Designing an antibody Fv against acyl carrier protein

The target is acyl carrier protein: MLEQIKKMVADNLGVEESKITENASFKDDLGADSLDLFELTMALEDEYGIEIPSEDLEKIVTVGDVVEYVNAHKE

The starting Fv, numbered sequentially along each chain, is: VH: EVQLLESGGGLVQPGGSLRLSCAASGFTFDKYRRSWVRQAPGKGLEWVSAISRRGRVAYYADSVKGRFTISRDNSKNTLYLQMNSLRAEDTAVYYCARPIRSRRKRSELWGRGTLVTVSS VL: QSVLTQPPSVSAAPGQKVTISCSGSSSDLGFYARSWYQQLPGTAPKLLIYDSNIRPSGIPDRFSGSKSGTSATLGITGLQTGDEADYYCGTGDILSRAWVFGGGTKLTVL

The two are predicted to dock like this:
Amino acid sequence: MLEQIKKMVADNLGVEESKITENASFKDDLGADSLDLFELTMALEDEYGIEIPSEDLEKIVTVGDVVEYVNAHKE
Amino acid sequence: EVQLLESGGGLVQPGGSLRLSCAASGFTFDKYRRSWVRQAPGKGLEWVSAISRRGRVAYYADSVKGRFTISRDNSKNTLYLQMNSLRAEDTAVYYCARPIRSRRKRSELWGRGTLVTVSS
Amino acid sequence: QSVLTQPPSVSAAPGQKVTISCSGSSSDLGFYARSWYQQLPGTAPKLLIYDSNIRPSGIPDRFSGSKSGTSATLGITGLQTGDEADYYCGTGDILSRAWVFGGGTKLTVL
């Protein structure tokens, strides 16, 4: 799961996969902006067939947060 | 050469329906989100809707929610916009757009637009 | 629900520099990146700038973007008569799941 999420983050943010760690913050460590997060959110929902409410998006800060969220909500 | 071509515009009465199409050519199976953007005569750009690469996720502007449905048929490389309960304020040129990505660079491809006129 | 504000018009002479501002109304200061679009008369829009300061391939370096706080700026140097167009900023608003355009700025080259 983590490696799959890392590839999606790299593809959608245009960041080297080597810079992506479980503890990496999208804003502070990966330099993601509102467009990057818009694209990534749509990609995650599309790939895993999930819907992420805005209140949950506000709690997702790191790559690890995404992995945990997807694992808890996929299917 | 990659191109997008919108079609299906025309004159329709308020309350009517139209279905717009956006055919893509010059590239294989689409890997990108697709979007509709409209521009009322003499006005600015207004984003209408976007759909994910597989079509599982669609987002809509508040002004069209519940009336418009975006869809795609990836086997035909075609994007659609079903417009129901049309209003005069929906009168616009409708563009389809998609991102173009190379490794570290982005761009966007836009069609030429199709005119929808909602009038009695 | 973000609102992007642009001046309705700007003008400058050929060869000069002009800037076009794009201000966000969101309380999330400094977060929103801006895309910039050029629309020549009678044509579809074209992406000029994304991620606030990056040019797509084929866009000349006399077009530049920057961001400070809630504002973004498109800069155009060495103005040419062919630069007369409408210019739009845009951004993604992830909380509302929407893309937002500014009202547009008409550039006149006199």

None of these binders has been made or tested, so all structures and binding effects are computed predictions.

Round 1 tries VH Y59F in CDR-H2, and predicted affinity falls. The tyrosine lies against F38 and M42 on a target helix and hydrogen-bonds to target E45. Phenylalanine keeps the M42 contact but has no hydroxyl for E45, and it no longer rests on F38. The hydroxyl probably both binds the carboxylate and holds the ring in place. The starting design remains the baseline.

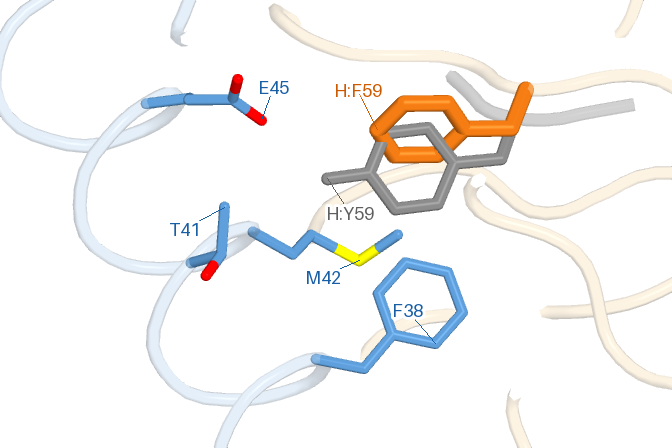
VH Y59F beside target F38, T41, M42 and E45, with the old side chain in gray, the new one in orange and target residues in blue. Dashes in these pictures mark polar contacts in a single prediction; the text follows the consensus of the predictions, so the two can differ.

Round 2 combines VH Y59T with VL A33K/R97F, and the design is predicted to bind far worse. The model cannot place it reliably, so only the old contacts offer clues. VH Y59 and VL R97 in CDR-L3 both engage target E45, the arginine through a salt bridge, while VL A33 in CDR-L1 sits against target D33. Removing both partners of E45 is a plausible cause, but the swaps cannot be judged separately. All are dropped.

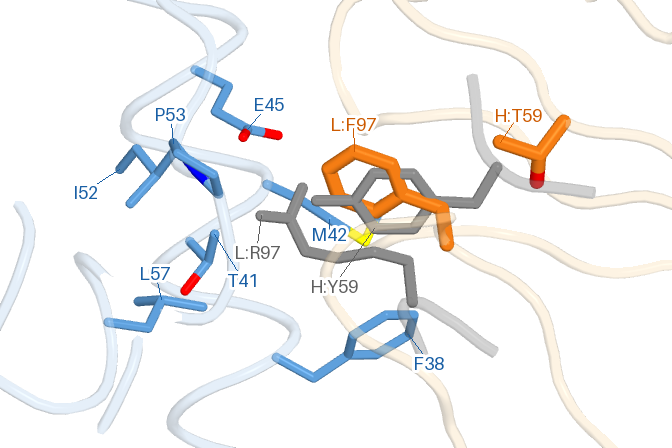
VL R97F and VH Y59T with target F38, T41, M42, E45, I52, P53 and L57.

With VL A33M/S35N/T91V in round 3, computed binding stays about level. VL M33 still lies against target D33 and adds a hydrogen bond from its backbone to target S34. VL V91, lacking threonine's hydroxyl, gives up a hydrogen bond to that same serine, and VL N35 only grazes target L35. Gains and losses may cancel, and the baseline is unchanged.

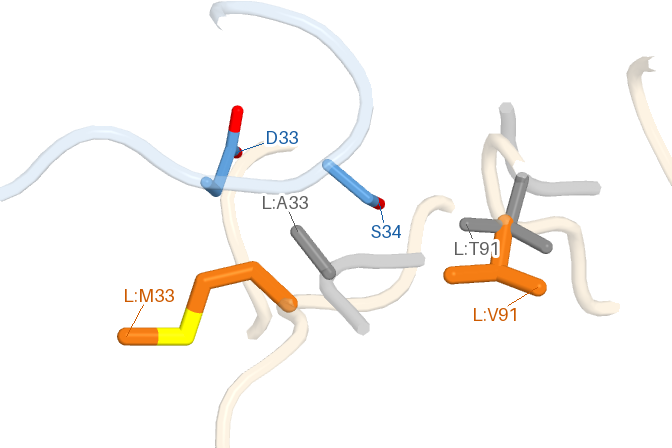
VL A33M and T91V next to target D33 and S34.

Round 4 makes the CDR-L3 swap VL L95I, and predicted affinity is essentially the same. Isoleucine loses leucine's packing against target S54 but preserves the backbone hydrogen bond to it, which needs no particular side chain. The lost packing seems to matter little in this design. The swap is not adopted.

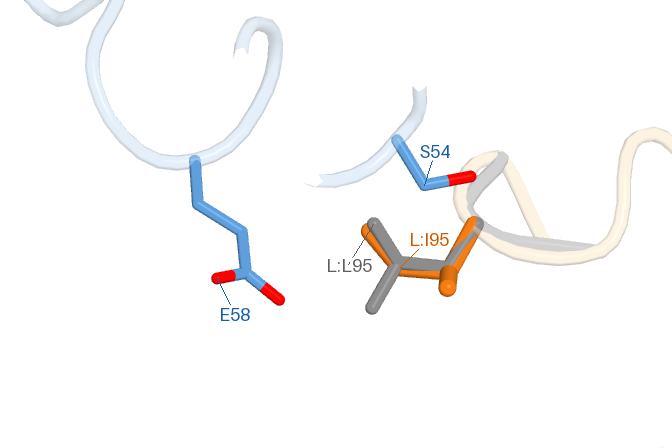
VL L95I near target S54 and E58.

In round 5, VH V57K in CDR-H2 makes the Fv less likely to bind, by the model. Valine rests against target E45 and D46. Lysine might seem a natural partner for these acids, yet it forms no salt bridge and stays in contact only with E45. VH Y59 also comes away from target F38, and CDR-L1 loses some packing. The position appears to suit a compact side chain, and valine stays.

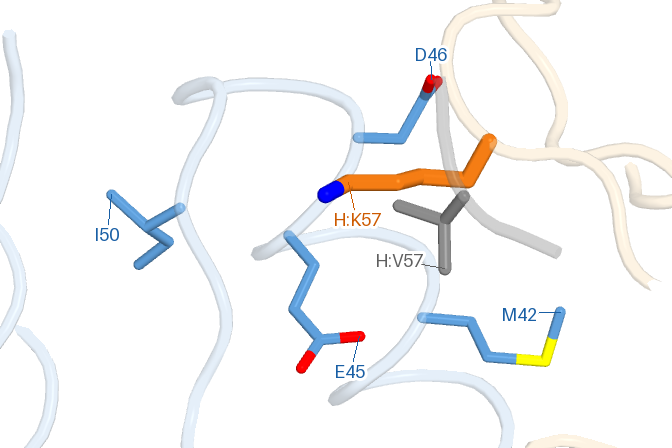
VH V57K with target M42, E45, D46 and I50.

Round 6 tests VL A33T, and computed binding goes up. Threonine keeps alanine's contact with target D33 and adds hydrogen bonds to both the backbone and the side chain of target S34. A short residue with a hydroxyl seems well matched to this polar spot, where a target loop runs into a helix. Elsewhere, VH V57 gains contact with target M42, while VL Y32 and I94 lose contact with target S34 and F38 respectively. This design becomes the baseline.

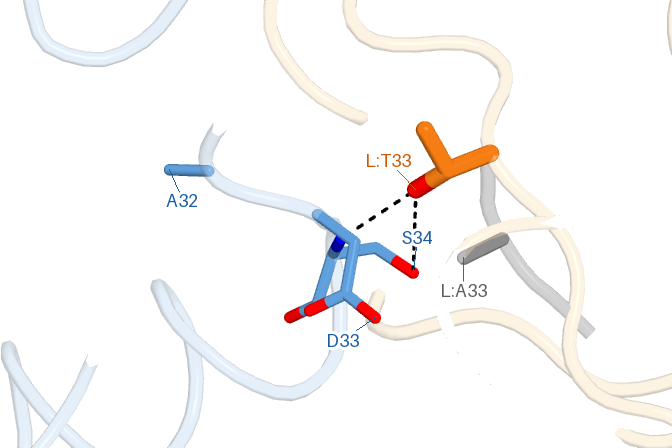
VL A33T beside target A32, D33 and S34.

Round 7 pairs VH I51E with VL D28N, and predicted affinity is much lower. No dependable complex emerges. The original residues, in CDR-H2 and CDR-L1, only brush target M42 and S34 respectively, so direct contacts do not explain the result. A charge in place of a hydrophobic residue could unsettle CDR-H2, but that is a guess. Neither swap is kept.

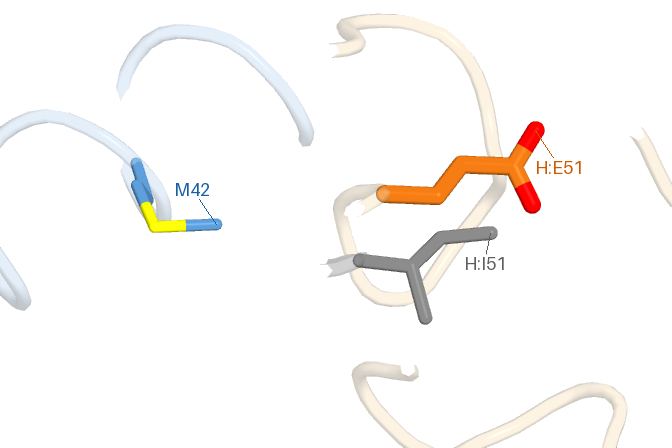
VH I51E near target M42.

VH V57L follows in round 8, and computed binding drops sharply. In the baseline, the valine fits against target M42, E45 and D46, whereas with leucine the model finds no arrangement it can trust. Leucine is hydrophobic too, but it is longer and branches farther from the backbone. Taken with the lysine result, this suggests that size and shape are tightly constrained here. Valine is retained.

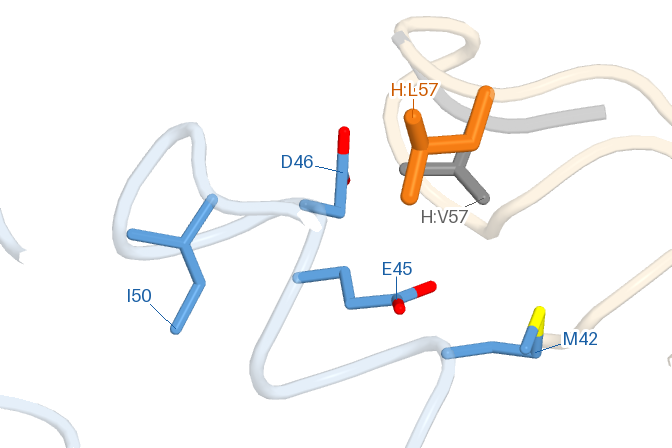
VH V57L with target M42, E45, D46 and I50.

Round 9 brings VL L29Y/I94K, which is predicted to bind worse. In CDR-L1, leucine 29 touches target E58, and the tyrosine finds no lasting contact. In CDR-L3, lysine 94 keeps isoleucine's packing on target L37 and adds hydrogen bonds to the backbone of target L57 and I60. However, VH R106 loses its salt bridge to target D33 and its contact with L35, and VL F31 leaves target L37. The new bonds apparently do not repay these losses, and the pair is discarded.

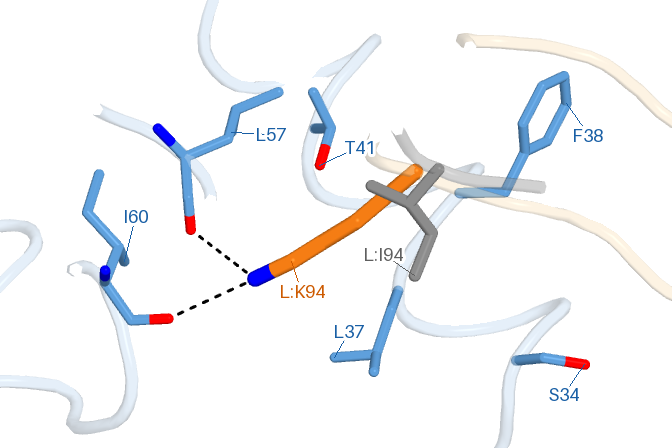
VL I94K among target S34, L37, F38, T41, L57 and I60.

Round 10 joins VH Y59K to VL G30V/T33L, and predicted affinity falls steeply. VH K59 forms a salt bridge with target E45 but gives up the ring's packing on F38 and M42. VL L33 still touches target D33 but loses threonine's hydrogen bonds to S34. VL position 30, which hardly reached target K27 as glycine, has no stable contact as valine. The blame cannot be divided, though the new salt bridge does not rescue the set. The baseline stands.

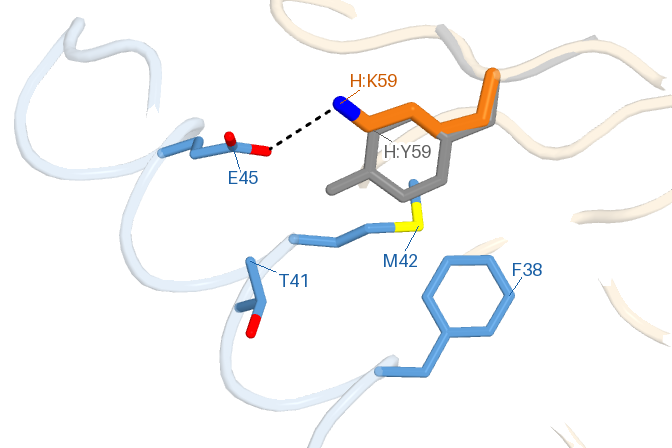
VH Y59K facing target F38, T41, M42 and E45.

After VL R97N in round 11, the Fv is far less likely to bind, by the model. Its position on the target becomes uncertain. Arginine reaches out to form a salt bridge with target E45 and a hydrogen bond to the backbone of I52 in a nearby target loop. Asparagine is neutral and much shorter, so it probably cannot fill either role. The swap is rejected.

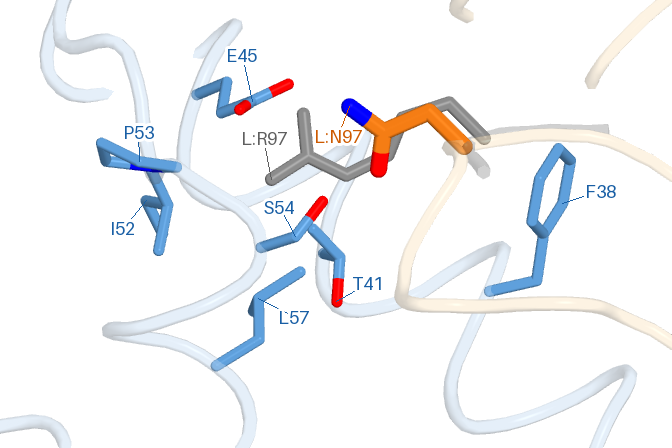
VL R97N with target F38, T41, E45, I52, P53, S54 and L57.

Round 12 combines VH R33P/S52G with VL I94V, and predicted affinity rises. Proline 33 in CDR-H1 keeps arginine's packing on target E39 and M42 without the salt bridge to E39. Glycine 52 in CDR-H2 gives up serine's hydrogen bond to target D46 and is left with only faint contact. VL V94 touches target F38 as well as L37.

Around these sites, VH A50 meets target M42 as VH V57 leaves it, the VH R53 backbone bonds to target D46, and VH R54 settles against target E47. Smaller side chains may let the target helix sit closer, although no single swap can take the credit. All three enter the baseline.

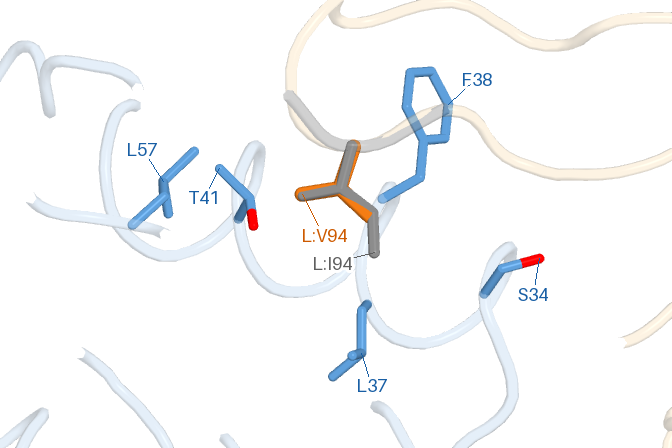
VL I94V beside target S34, L37, F38, T41 and L57.

In round 13, VH Y59F comes together with VL L95I, and computed binding goes down a long way. Phenylalanine again keeps only its packing on target M42, losing F38 and the hydrogen bonds to E45 and the M42 backbone. VL L95 now spans target S54, L57 and E58, while isoleucine touches only S54 and loses the backbone hydrogen bond to it. Round 1 points to the missing hydroxyl, but the leucine may also matter more in this baseline than it did in round 4. Neither swap carries forward.

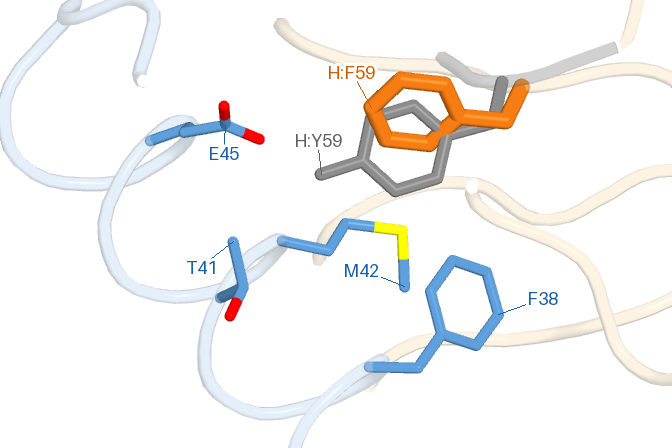
VH Y59F against target F38, T41, M42 and E45.

Round 14 introduces VH G52Y, and the result is predicted to bind much worse. Where glycine scarcely met the target, tyrosine packs against target M42, A43 and D46 and hydrogen-bonds to N12. But the backbones of VH R53 and R54 lose their hydrogen bonds to target D46, and VH P33 loses target M42. The ring probably wedges CDR-H2 away from the helix, costing more than its own contacts provide. Glycine stays.

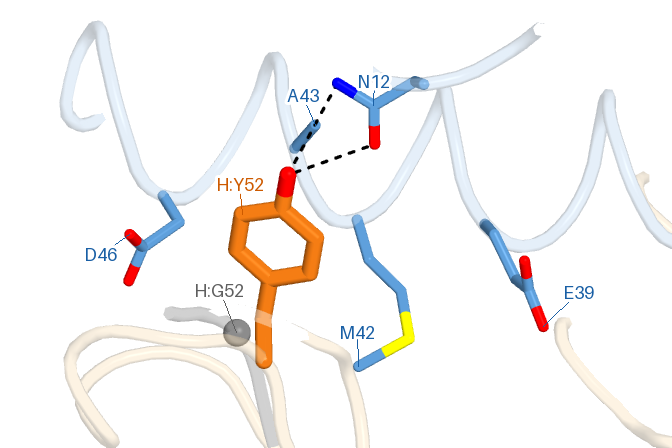
VH G52Y among target N12, E39, M42, A43 and D46.

Round 15 swaps in VH R101K and VL R97K, and predicted affinity is higher. In CDR-H3, lysine 101 preserves the salt bridges to target D36 and E39 and the hydrogen bond to the N12 backbone, and it adds packing on N12 and L13. VL K97 keeps both the salt bridge to target E45 and the bond to the I52 backbone. VH K31 and Y59 gain packing on target D11 and E45 respectively, while VL L95 loses its backbone bond to target S54. Lysine may offer the same charge with an easier fit, though the two effects are not separated. Both swaps join the baseline.

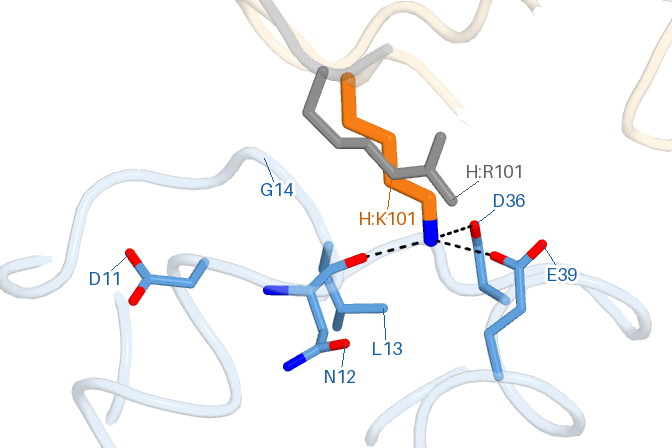
VH R101K with target D11, N12, L13, G14, D36 and E39.

For round 16 the swaps are VH Y59G/R103E and VL G92S, and predicted affinity falls heavily. Glycine 59 forfeits the tyrosine's packing and hydrogen bonds along target F38, M42 and E45. VH position 103 in CDR-H3, which only skimmed target G14, now puts a negative charge beside target E16. VL S92 in CDR-L3 gains hydrogen bonds to target S34 and the L35 backbone, plus packing on S34 and F38. The missing ring and charge repulsion probably outweigh any benefit from the serine. The set is dropped.

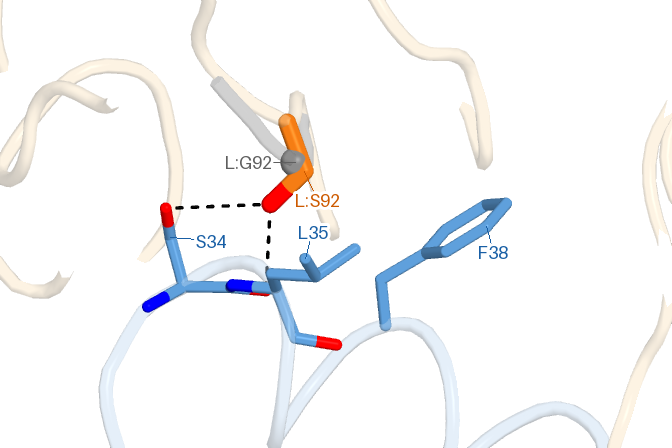
VL G92S next to target S34, L35 and F38.

Round 17 tries VH P33R with VL D93S/V94Q, leaving the Fv much less likely to bind, by the model. VH R33 restores the salt bridge to target E39, but VH P99 loses its packing on that residue and VH K31 lets go of target D11. VL Q94 keeps target L37 and trades S34 for L57 and a hydrogen bond to T41. VL position 93 remains marginal to target F38. The larger side chains may displace their neighbors, but the cause is not isolated. The baseline holds.

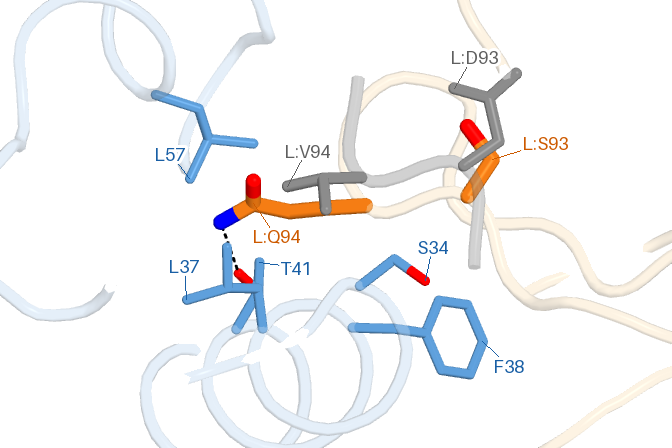
VL V94Q and D93S with target S34, L37, F38, T41 and L57.

Round 18 tests VL L95N, and computed binding goes down. Leucine rests on target S54 and E58, while the polar asparagine reaches only S54. Across the interface, VH K31 loses its salt bridge to target D11, and VH P33 and P99 lose target E39. A hydrophobic side chain here may help steady the whole Fv, which would fit isoleucine being tolerated in round 4. Leucine stays.

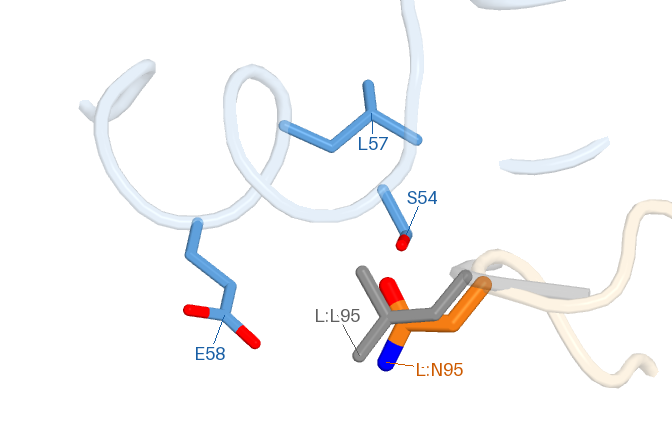
VL L95N near target S54, L57 and E58.

The best design overall is the round 15 baseline, carrying VH R33P/S52G/R101K and VL A33T/I94V/R97K. It is predicted to bind far better than the start, with a confidently modelled interface. Its sequence is: VH: EVQLLESGGGLVQPGGSLRLSCAASGFTFDKYPRSWVRQAPGKGLEWVSAIGRRGRVAYYADSVKGRFTISRDNSKNTLYLQMNSLRAEDTAVYYCARPIKSRRKRSELWGRGTLVTVSS VL: QSVLTQPPSVSAAPGQKVTISCSGSSSDLGFYTRSWYQQLPGTAPKLLIYDSNIRPSGIPDRFSGSKSGTSATLGITGLQTGDEADYYCGTGDVLSKAWVFGGGTKLTVL

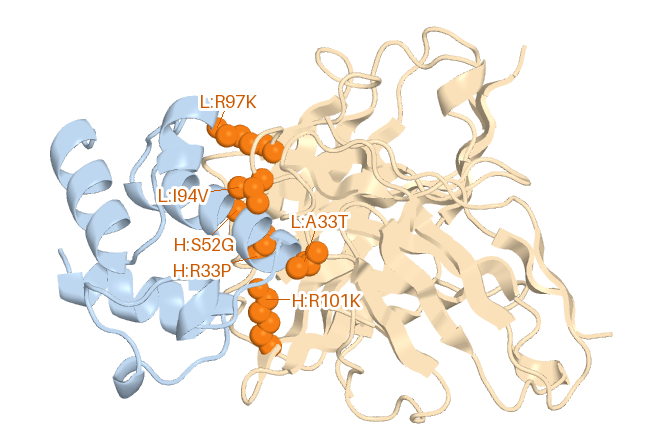
The whole final complex, with the target in pale blue, the binder in pale orange and side chains that differ from the start as orange spheres.

The predictions favor a binder that covers the hydrophobic residues of the target helix starting at S34 and meets the surrounding acids with well-placed positive charges. VH 59 should be tyrosine, with its ring on target F38 and M42 and its hydroxyl on E45. VL 97 needs a long basic side chain for target E45 and the I52 backbone. In the best model, VH K101 and R106 pair with target D36 and E39, VH R53 and R54 with target E47, and VH K31 with target D11, while VL W99 covers target L35 and F38.

Close to the helix, the predictions favor small residues: valine at VH 57, glycine or another small residue at VH 52 so that the CDR-H2 backbone can bond to target D46, and threonine at VL 33 for target S34. Proline at VH 33 and valine at VL 94 are supported as part of a set with VH G52, and leucine is the safest choice at VL 95. They argue against bulk at VH 52 or 57, removing the hydroxyl or ring at VH 59, a neutral residue at VL 97 and, less certainly, new acids facing this acidic surface. An added salt bridge or hydrogen bond is unlikely to help when neighboring contacts are lost along with it.